# An antibody Fv against an Alcaligenaceae DUF1840 protein

The binder covers a surface of the DUF1840 domain-containing protein from Alcaligenaceae where the two ends of the target chain lie beside a largely hydrophobic strand, with charged residues nearby.

Target sequence: MLVVFHSKAAAEVLMFSKHALPILKAAGKPYTDTLPERGVITRDQLDAAIKGIEQAIASDTESEFPDDHNDNNDSKEHPIAQPVSFRRRAFPLLAMLRLSREHDADVIWEPAPTW

Starting Fv: VH: EVQLVQSGAEVKKPGSSVKVSCKASGYTFNRYAISWVRQAPGQGLEWMGVILPIFGEANYAQKFQGRVTITADESTSTAYMELSSLRSEDTAVYYCARGLRRFSLRFAYWGQGTLVTVSS VL: NFMLTQPHSVSESPGKTVTISCTRSSGSDLKLTAQWYQQRPGSAPTTVIYENNKRPSGVPDRFSGSIDSSSNSASLTISGLKTEDEADYYCQSADDAEYYAVFGGGTKLTVL

Folding the sequences together gives this model.
Amino acid sequence: MLVVFHSKAAAEVLMFSKHALPILKAAGKPYTDTLPERGVITRDQLDAAIKGIEQAIASDTESEFPDDHNDNNDSKEHPIAQPVSFRRRAFPLLAMLRLSREHDADVIWEPAPTW
Amino acid sequence: EVQLVQSGAEVKKPGSSVKVSCKASGYTFNRYAISWVRQAPGQGLEWMGVILPIFGEANYAQKFQGRVTITADESTSTAYMELSSLRSEDTAVYYCARGLRRFSLRFAYWGQGTLVTVSS
Amino acid sequence: NFMLTQPHSVSESPGKTVTISCTRSSGSDLKLTAQWYQQRPGSAPTTVIYENNKRPSGVPDRFSGSIDSSSNSASLTISGLKTEDEADYYCQSADDAEYYAVFGGGTKLTVL
Repeated sequence: MLVVFHSKAAAEVLMFSKHALPILKAAGKPYTDTLPERGVITRDQLDAAIKGIEQAIASDTESEFPDDHNDNNDSKEHPIAQPVSFRRRAFPLLAMLRLSREHDADVIWEPAPTW
Repeated sequence: EVQLVQSGAEVKKPGSSVKVSCKASGYTFNRYAISWVRQAPGQGLEWMGVILPIFGEANYAQKFQGRVTITADESTSTAYMELSSLRSEDTAVYYCARGLRRFSLRFAYWGQGTLVTVSS
Repeated sequence: NFMLTQPHSVSESPGKTVTISCTRSSGSDLKLTAQWYQQRPGSAPTTVIYENNKRPSGVPDRFSGSIDSSSNSASLTISGLKTEDEADYYCQSADDAEYYAVFGGGTKLTVL
């Protein structure tokens, strides 16, 4: 399922529910196998949600790059062609949560209009 | 005004790969899902998968999972479909298609098609 | 995944009415939605019906679509048949929950 996140403080964020589930679990939601089609992260929950996702990103970065210690300091970094990681998928939602906290706004999600 | 223009016909050997392009114009490319549909000679239409360009993610038909890769390049407004481990039954016309609404799998615009022939 | 079954061919005389059926297999709990595409030989498909019964701009109102939920089926009806209506017709439905599409096998319409 494709879901869309909304906040009055930020542009919308799209995500497949299978990818949103681990991010929302990191945010403190009690979900196990299935993401509810609709939901909310209330303004009172934003601080905990942000911290939870930040911690999960930190853990994922260490596991997603089995050799991030290749201290290749050629500075030319190429963004290595990587699989889409938890961090890459989580970043747009995390940005929305941070803006929503700053502006005291809820974050909601619902099914995207795929029809 | 919306146009989907595909790359030219290709002849491939079994076991190789093919990458078909679909250049979009007349709209904001990254806002709309692009699907790929194929049609073997004398056969029907078969949905292969979809990409959401702003997202960079694709969803594939179960039959093609593991052999198809659908991508998008926002800088050139071009979607791509790559099919690997080609067999003779992959001989088909390949179409790209877009819906009226951003995420819709209800197609309103079709590319002209690209014939891919897999032959020894 | 579900399947969509269409008759292989139908024929009818100019000026008459034809109906093409499209039946979804069991194995989906979703509300059936249907699109219909027309394809002439050597051409890309074009959309004649979307969202069950809606016509794109430029499609004549003699093309109509319907859903019968009790039989899990969709129908394309073409009234006042013209020789230019001779084409292949595909029904298509989407699973919006799992985000994929399925085409029917296609129906060849002959206008005699």

All structures and outcomes here are computed, and none comes from a laboratory measurement. Numbering is sequential along each chain and follows no antibody scheme. Binder residues are marked VH or VL, and unmarked residues belong to the target.

At the start, CDR-H2 lies against Leu2 and the strand from Leu14 to Phe16. CDR-H3 reaches from there to the C-terminal tail, Ala112 to Trp115, while CDR-L3 meets Met1, Phe16 and Thr114. Each mutant is built on and compared with the incumbent, the best design so far.

## CDR-H2 at Phe16 and Arg89

The first mutant combines VH E57W and VL A97W. VH Glu57 rests against Phe16 and forms a salt bridge with the helix residue Arg89, while VL Ala97 shares a backbone hydrogen bond with Met1. Should the binder carry both tryptophans, its affinity is predicted to fall. No reliable pose emerges. Loss of the salt bridge and added bulk are both plausible causes, and they cannot be separated.

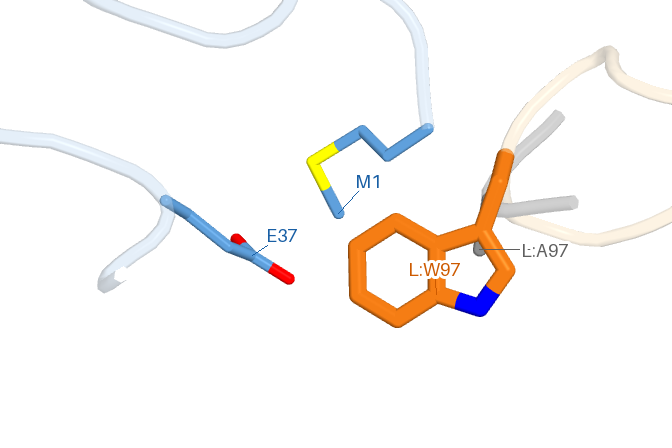
VL A97W, overlaid on the earlier design's pose near Met1 and Glu37, with the old side chain gray, the new one orange and target residues blue. The close-ups each come from a single predicted structure, whose polar contacts are dashed; the description keeps to bonds found in a majority of the models.

VH E57D shortens the acid that pairs with Arg89, and VH A58W enlarges a residue that only grazes Phe16. The prediction for the pair: a worse binder. Its placement on the target is uncertain. Aspartate keeps the charge but may lack the reach, or the tryptophan may crowd the loop.

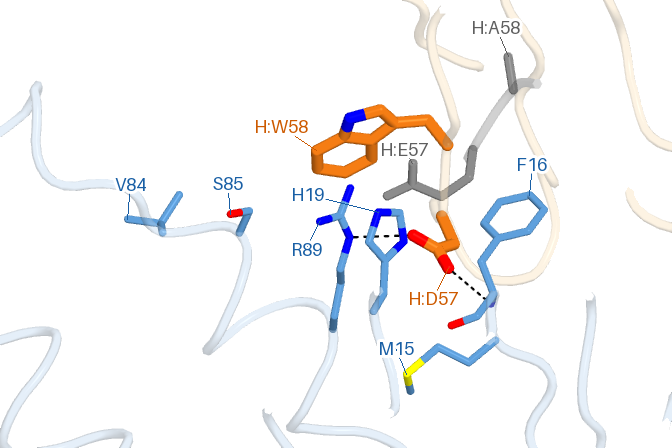
VH E57D and VH A58W, with target residues including Phe16, His19 and Arg89.

VH E57M, VH R102F and VL Y99F come together. VH Glu57 pairs with Arg89, VH Arg102 pairs with Glu12, and VL Tyr99 lies against Phe16 and Thr114. Checked in silico, the mutant looks like a downgrade. Its contacts cannot be read with confidence, but neutral side chains cannot keep those salt bridges, which may explain the drop.

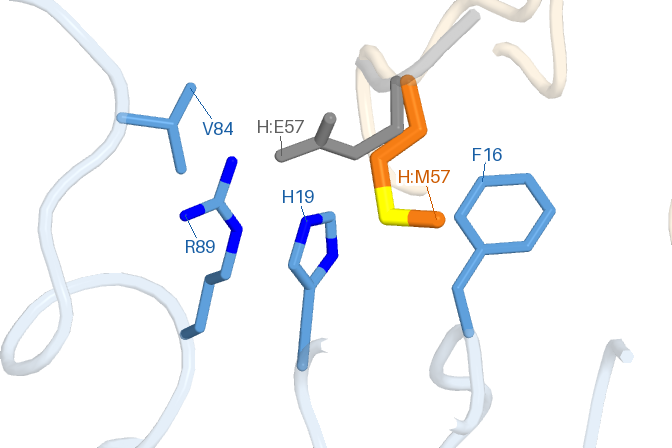
VH E57M, overlaid on the earlier pose beside Phe16, His19, Val84 and Arg89.

## CDR-H3 and CDR-L3 at the target's termini

VH L105K puts a charge where leucine makes only glancing contact with Thr114. With this mutation, the binder likely ranks below the incumbent, which is still the starting design. There is no dependable structure to explain why. Since the leucine offers the target so little, it may instead help support CDR-H3.

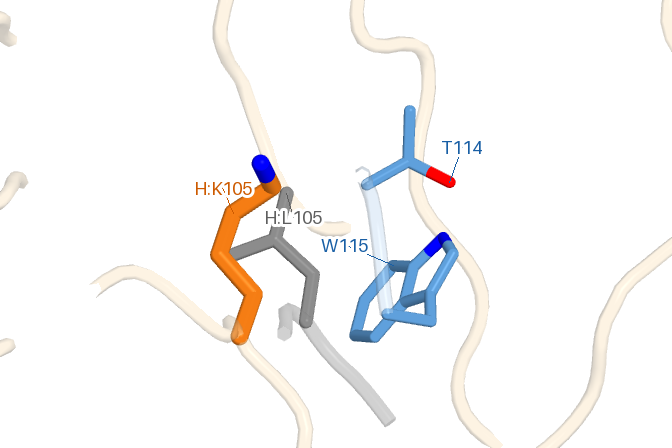
VH L105K beside Thr114 and Trp115.

Consider VL A97K, at the alanine whose backbone bonds to that of Met1. It is predicted to improve binding greatly, and the mutant becomes the incumbent. The lysine lies along Met1 and forms a salt bridge with Glu37, although VH Arg101 loses its packing against Trp115. Lysine seems suited to this spot because its hydrocarbon stem can meet the methionine while its charged tip reaches the acid.

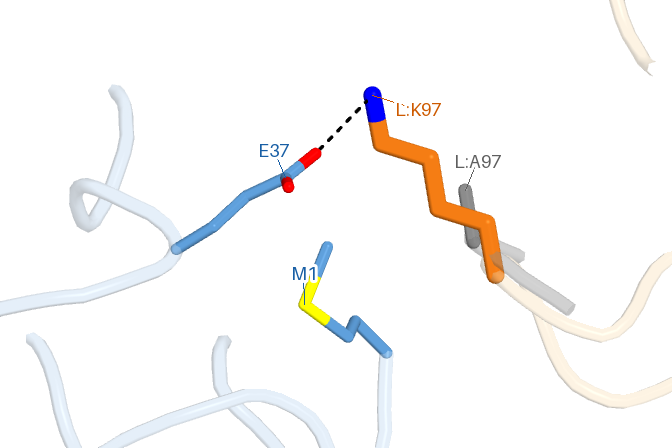
VL A97K beside Met1 and Glu37.

VL K97H replaces that lysine, with its contacts to Met1 and Glu37. Should the binder carry histidine here, its affinity is expected to fall sharply. The pose is unresolved, but histidine is shorter and mostly uncharged at neutral pH, so it is probably a poor partner for Glu37.

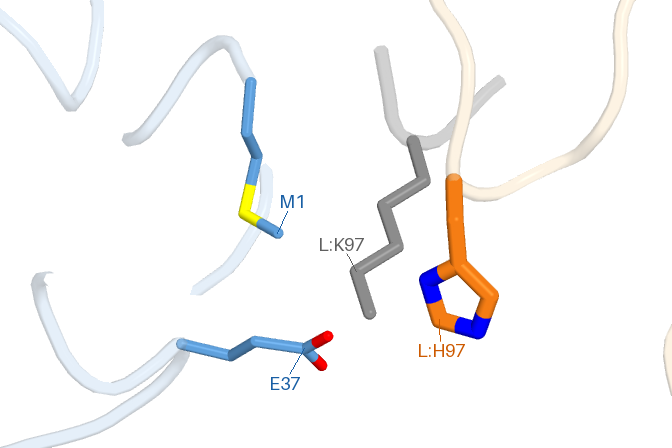
VL K97H, overlaid on the earlier pose beside Met1 and Glu37.

VH S104Y changes a serine that, in the incumbent, hydrogen-bonds to the backbone of Trp115. The computed result: a much worse binder. No trustworthy arrangement of the complex is found. Tyrosine also has a hydroxyl, but holds it at the end of a large ring that probably cannot fit where serine does.

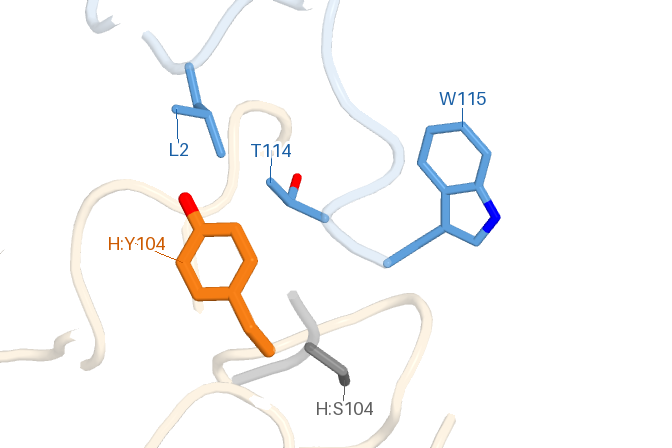
VH S104Y, overlaid on the earlier pose near Leu2, Thr114 and Trp115.

VH R106G removes an arginine that bonds to the backbone of Thr114 and rests against Trp115. In silico, this looks like a major downgrade. The new geometry is uncertain, but glycine has no side chain to hold the target's tail and may also loosen CDR-H3.

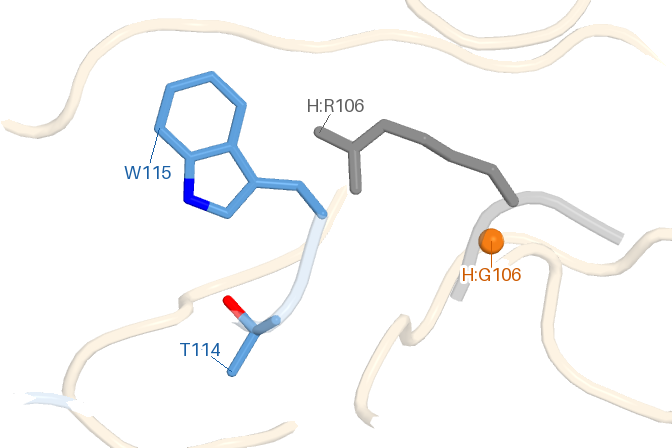
VH R106G beside Thr114 and Trp115.

VH R106I replaces the same arginine, alongside VH I54Y and VL E98K, at residues that only brush Leu14 and Met1 respectively. With these mutations, the binder likely ranks far below the incumbent. It cannot be placed reliably. Isoleucine lacks arginine's reach and hydrogen-bonding groups, so the result fits the one for glycine, though either companion mutation could contribute.

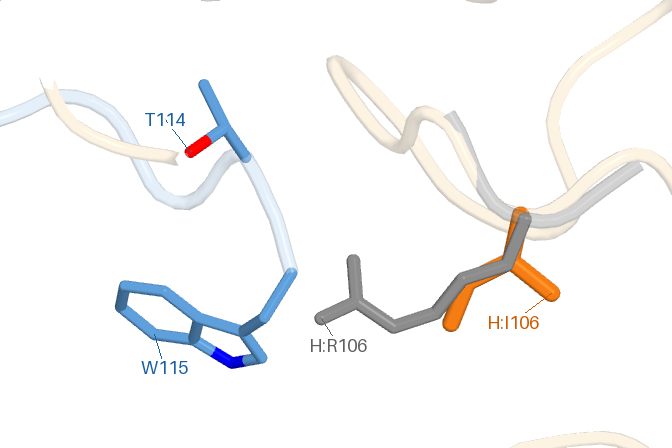
VH R106I, overlaid on the earlier pose beside Thr114 and Trp115.

## CDR-H2 along the hydrophobic strands

Consider VH L52I with VH I54L, where VH Leu52 sits against Leu2 and VH Ile54 skims Leu14. The pair tends to improve predicted binding and joins VL A97K in the incumbent. VH Ile52 now touches Leu2 and Leu14 only lightly, and VH Leu54 has no persistent contact with the target. The contacts do not explain the gain, and neither mutation can be credited alone.

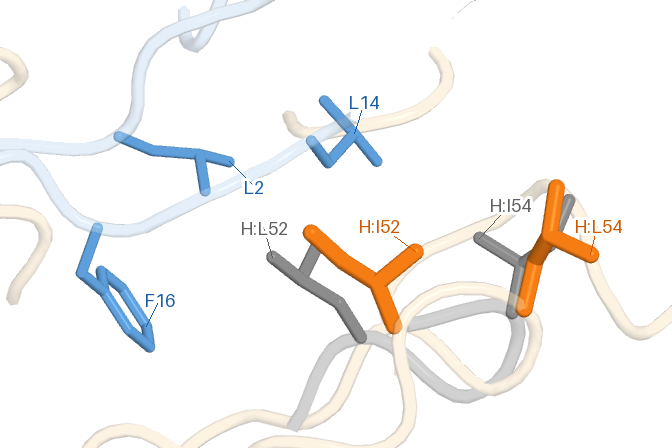
VH L52I and VH I54L near Leu2, Leu14 and Phe16.

The next mutant carries VH F55Y, VH N59D and VL Y99L. In the incumbent, VH Phe55 spans Leu2, Leu14, Met15 and Phe16, VH Asn59 meets Phe16, and VL Tyr99 meets Thr114. Should the binder take all three mutations, its modelled affinity drops steeply.

The binder shifts on the target. VH Tyr55 retains only Leu14, VH Asp59 keeps Phe16 and adds a salt bridge to Lys18, and VL Leu99 meets Leu2 and Phe16. VH Ile52 and VH Glu57 gain contacts, but CDR-H3 loses its salt bridge to Glu12, the packing of VH Phe103 against Thr114, and the bond from VH Ser104 to Trp115. The gains along CDR-H2 apparently cannot make up for the losses.

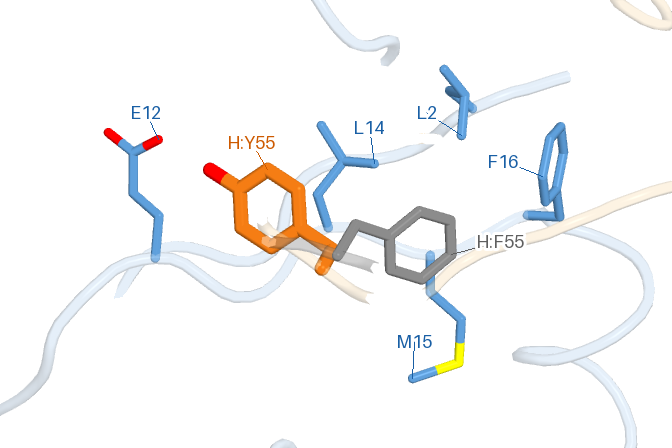
VH F55Y among Leu2, Glu12, Leu14, Met15 and Phe16.

VH I52D places an acid where isoleucine lightly touches Leu2 and Leu14. The forecast: a far worse binder. No clear pose results. A likely reason is the cost of drawing a carboxylate out of water next to leucines, which offer it no polar partner.

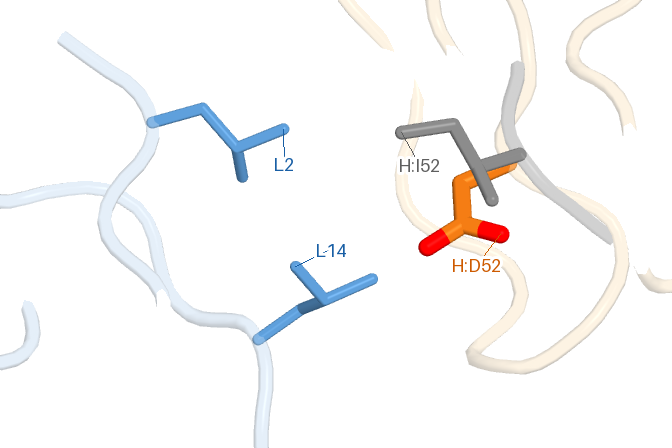
VH I52D, overlaid on the earlier pose beside Leu2 and Leu14.

## CDR-H3 and CDR-L3 between the strands and the tail

VH I52L, VH F103L and VL D96E are made together. VH Ile52 has only marginal contact with Leu2 and Leu14, whereas VH Phe103 sits against both and against Ala112, Pro113 and Thr114. VL Asp96 meets Thr114 and Trp115, with a backbone hydrogen bond to Thr114. Checked computationally, the set looks like an upgrade, and it becomes the incumbent.

The restored VH Leu52 nestles against both target leucines, VH Leu103 keeps the phenylalanine's partners except Ala112, and VL Glu96 repeats the aspartate's contacts. VH Phe55 trades Leu2, Met15 and Phe16 for Val13, while VH Glu57 gains Met15 and a bond to the Phe16 backbone. The hydrophobic center may fit together better, although this mutant alone cannot show which mutation matters.

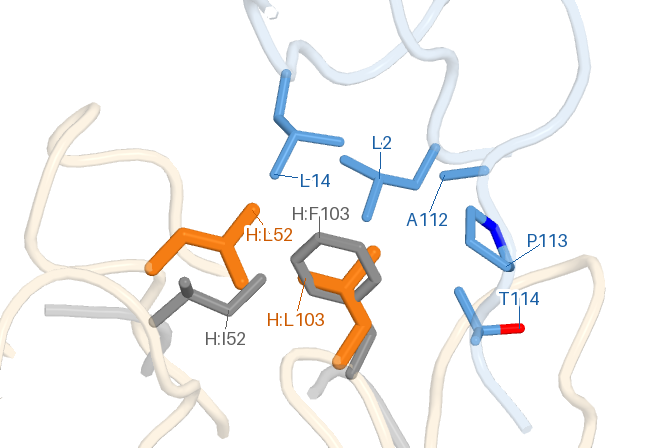
VH F103L and VH I52L with Leu2, Leu14, Ala112, Pro113 and Thr114.

VH G99S adds a side chain at a CDR-H3 glycine that has no lasting contact with the target. With serine, the binder likely ranks below the incumbent. The serine makes no stable contact either, yet VH Leu52 loses Leu14, VL Tyr99 loses Leu2, and VH Arg101 loses a hydrogen bond to the Trp115 backbone. The effect seems indirect, perhaps through the shape of the loop.

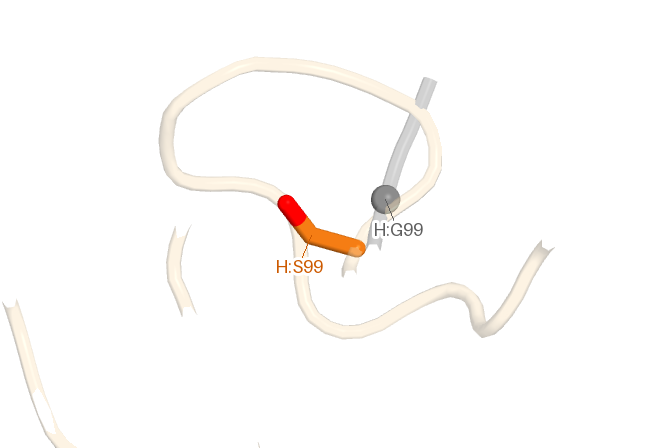
VH G99S, with no target residue close enough to be drawn.

Consider VH L103F, which returns phenylalanine to the site bounded by Leu2, Leu14, Pro113 and Thr114. It tends to worsen computed binding. The ring keeps these partners except Leu2, and VH Leu52 parts from Leu14. This single reversal shows that leucine is preferred in this background, probably because it leaves room for its neighbors to settle.

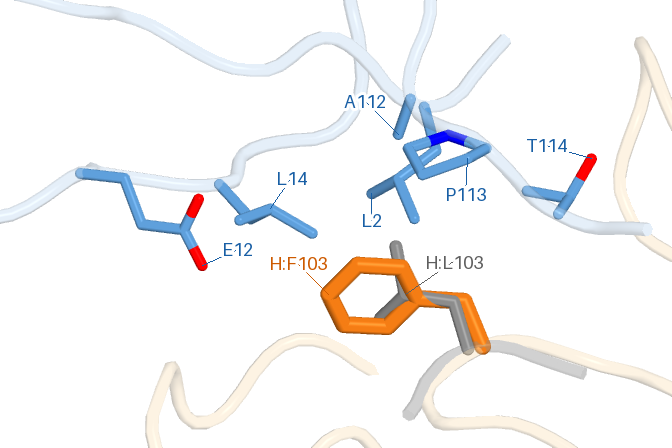
VH L103F, with target residues including Leu2, Leu14, Pro113 and Thr114.

VL K97L exchanges the lysine that lies along Met1 and pairs with Glu37. Should the binder carry leucine there, its affinity is predicted to fall a long way. Leucine keeps the contact with Met1 but cannot form the salt bridge. Together with the alanine and histidine results, this points to the charge pair as lysine's main contribution.

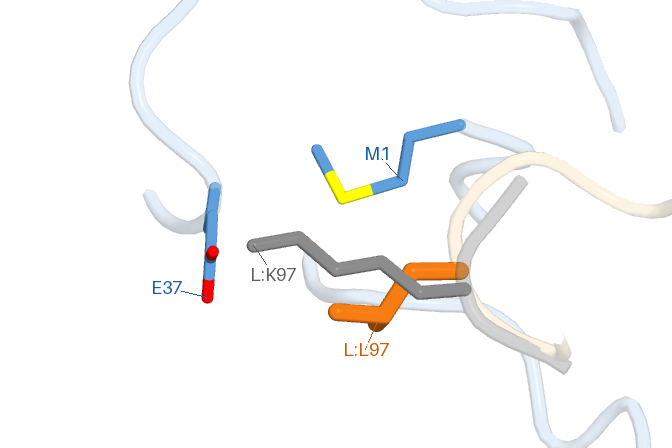
VL K97L beside Met1 and Glu37.

Another mutant joins VH L103F to VL E96L and VL Y99F. VH Leu103 links the strands to the tail, VL Glu96 meets Thr114 and Trp115, and VL Tyr99 touches Leu2, Phe16 and Thr114. The modelled outcome: a much worse binder.

VH Phe103 keeps only Leu14, VL Leu96 loses Trp115 and the hydrogen bond to Thr114, and VL Phe99 loses Thr114. Elsewhere, VH Leu52 leaves Leu14 and VH Arg101 releases Trp115, while VL Lys97 gains a backbone bond to Met1 but loses Glu37. The drop exceeds that of VH L103F alone, suggesting that the VL mutations add harm by unsettling CDR-L3.

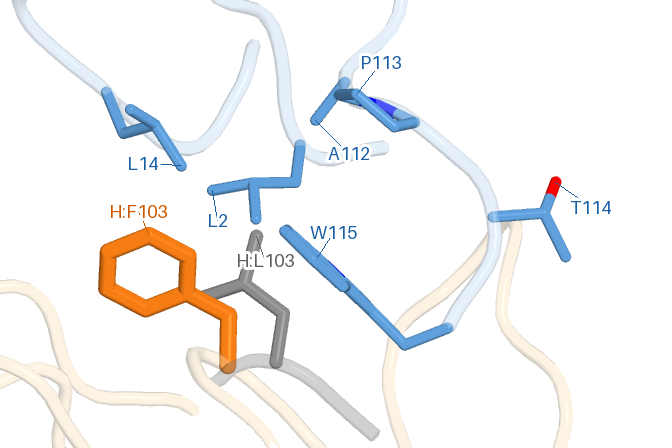
VH L103F with Leu2, Leu14 and the tail from Ala112 to Trp115.

## The interface as a whole

The best design overall carries VH I54L, VH F103L, VL D96E and VL A97K. It is predicted to bind far better than the start, and its interface is modelled with confidence.

Final Fv: VH: EVQLVQSGAEVKKPGSSVKVSCKASGYTFNRYAISWVRQAPGQGLEWMGVILPLFGEANYAQKFQGRVTITADESTSTAYMELSSLRSEDTAVYYCARGLRRLSLRFAYWGQGTLVTVSS VL: NFMLTQPHSVSESPGKTVTISCTRSSGSDLKLTAQWYQQRPGSAPTTVIYENNKRPSGVPDRFSGSIDSSSNSASLTISGLKTEDEADYYCQSADEKEYYAVFGGGTKLTVL

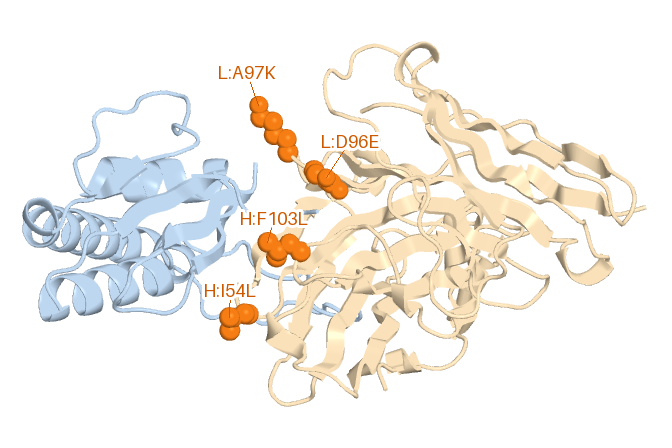
The final complex, with the target pale blue, the binder pale orange and side chains that differ from the start as orange spheres.

The predictions favor a hydrophobic center over Leu2 and Leu14. That means leucine rather than phenylalanine at VH 103, and leucine or isoleucine rather than an acid at VH 52, with VH Phe55 alongside on the strand.

Around that center they favor complementary charges. The clearest case is VL Lys97 reaching Glu37, where alanine, histidine and leucine all rank far lower. VH Glu57 facing Arg89 and VH Arg102 facing Glu12 also appear worth keeping, though they are tested only in combination.

At the target's tail, the predictions favor a long arginine at VH 106 and a small serine at VH 104. VL Glu96 and VL Tyr99 also meet Thr114, but their separate contributions are unknown. Bulk at VH 104 is best avoided, as are serine in place of VH Gly99 and lysine in place of VH Leu105, which lower predicted binding from positions with little or no target contact.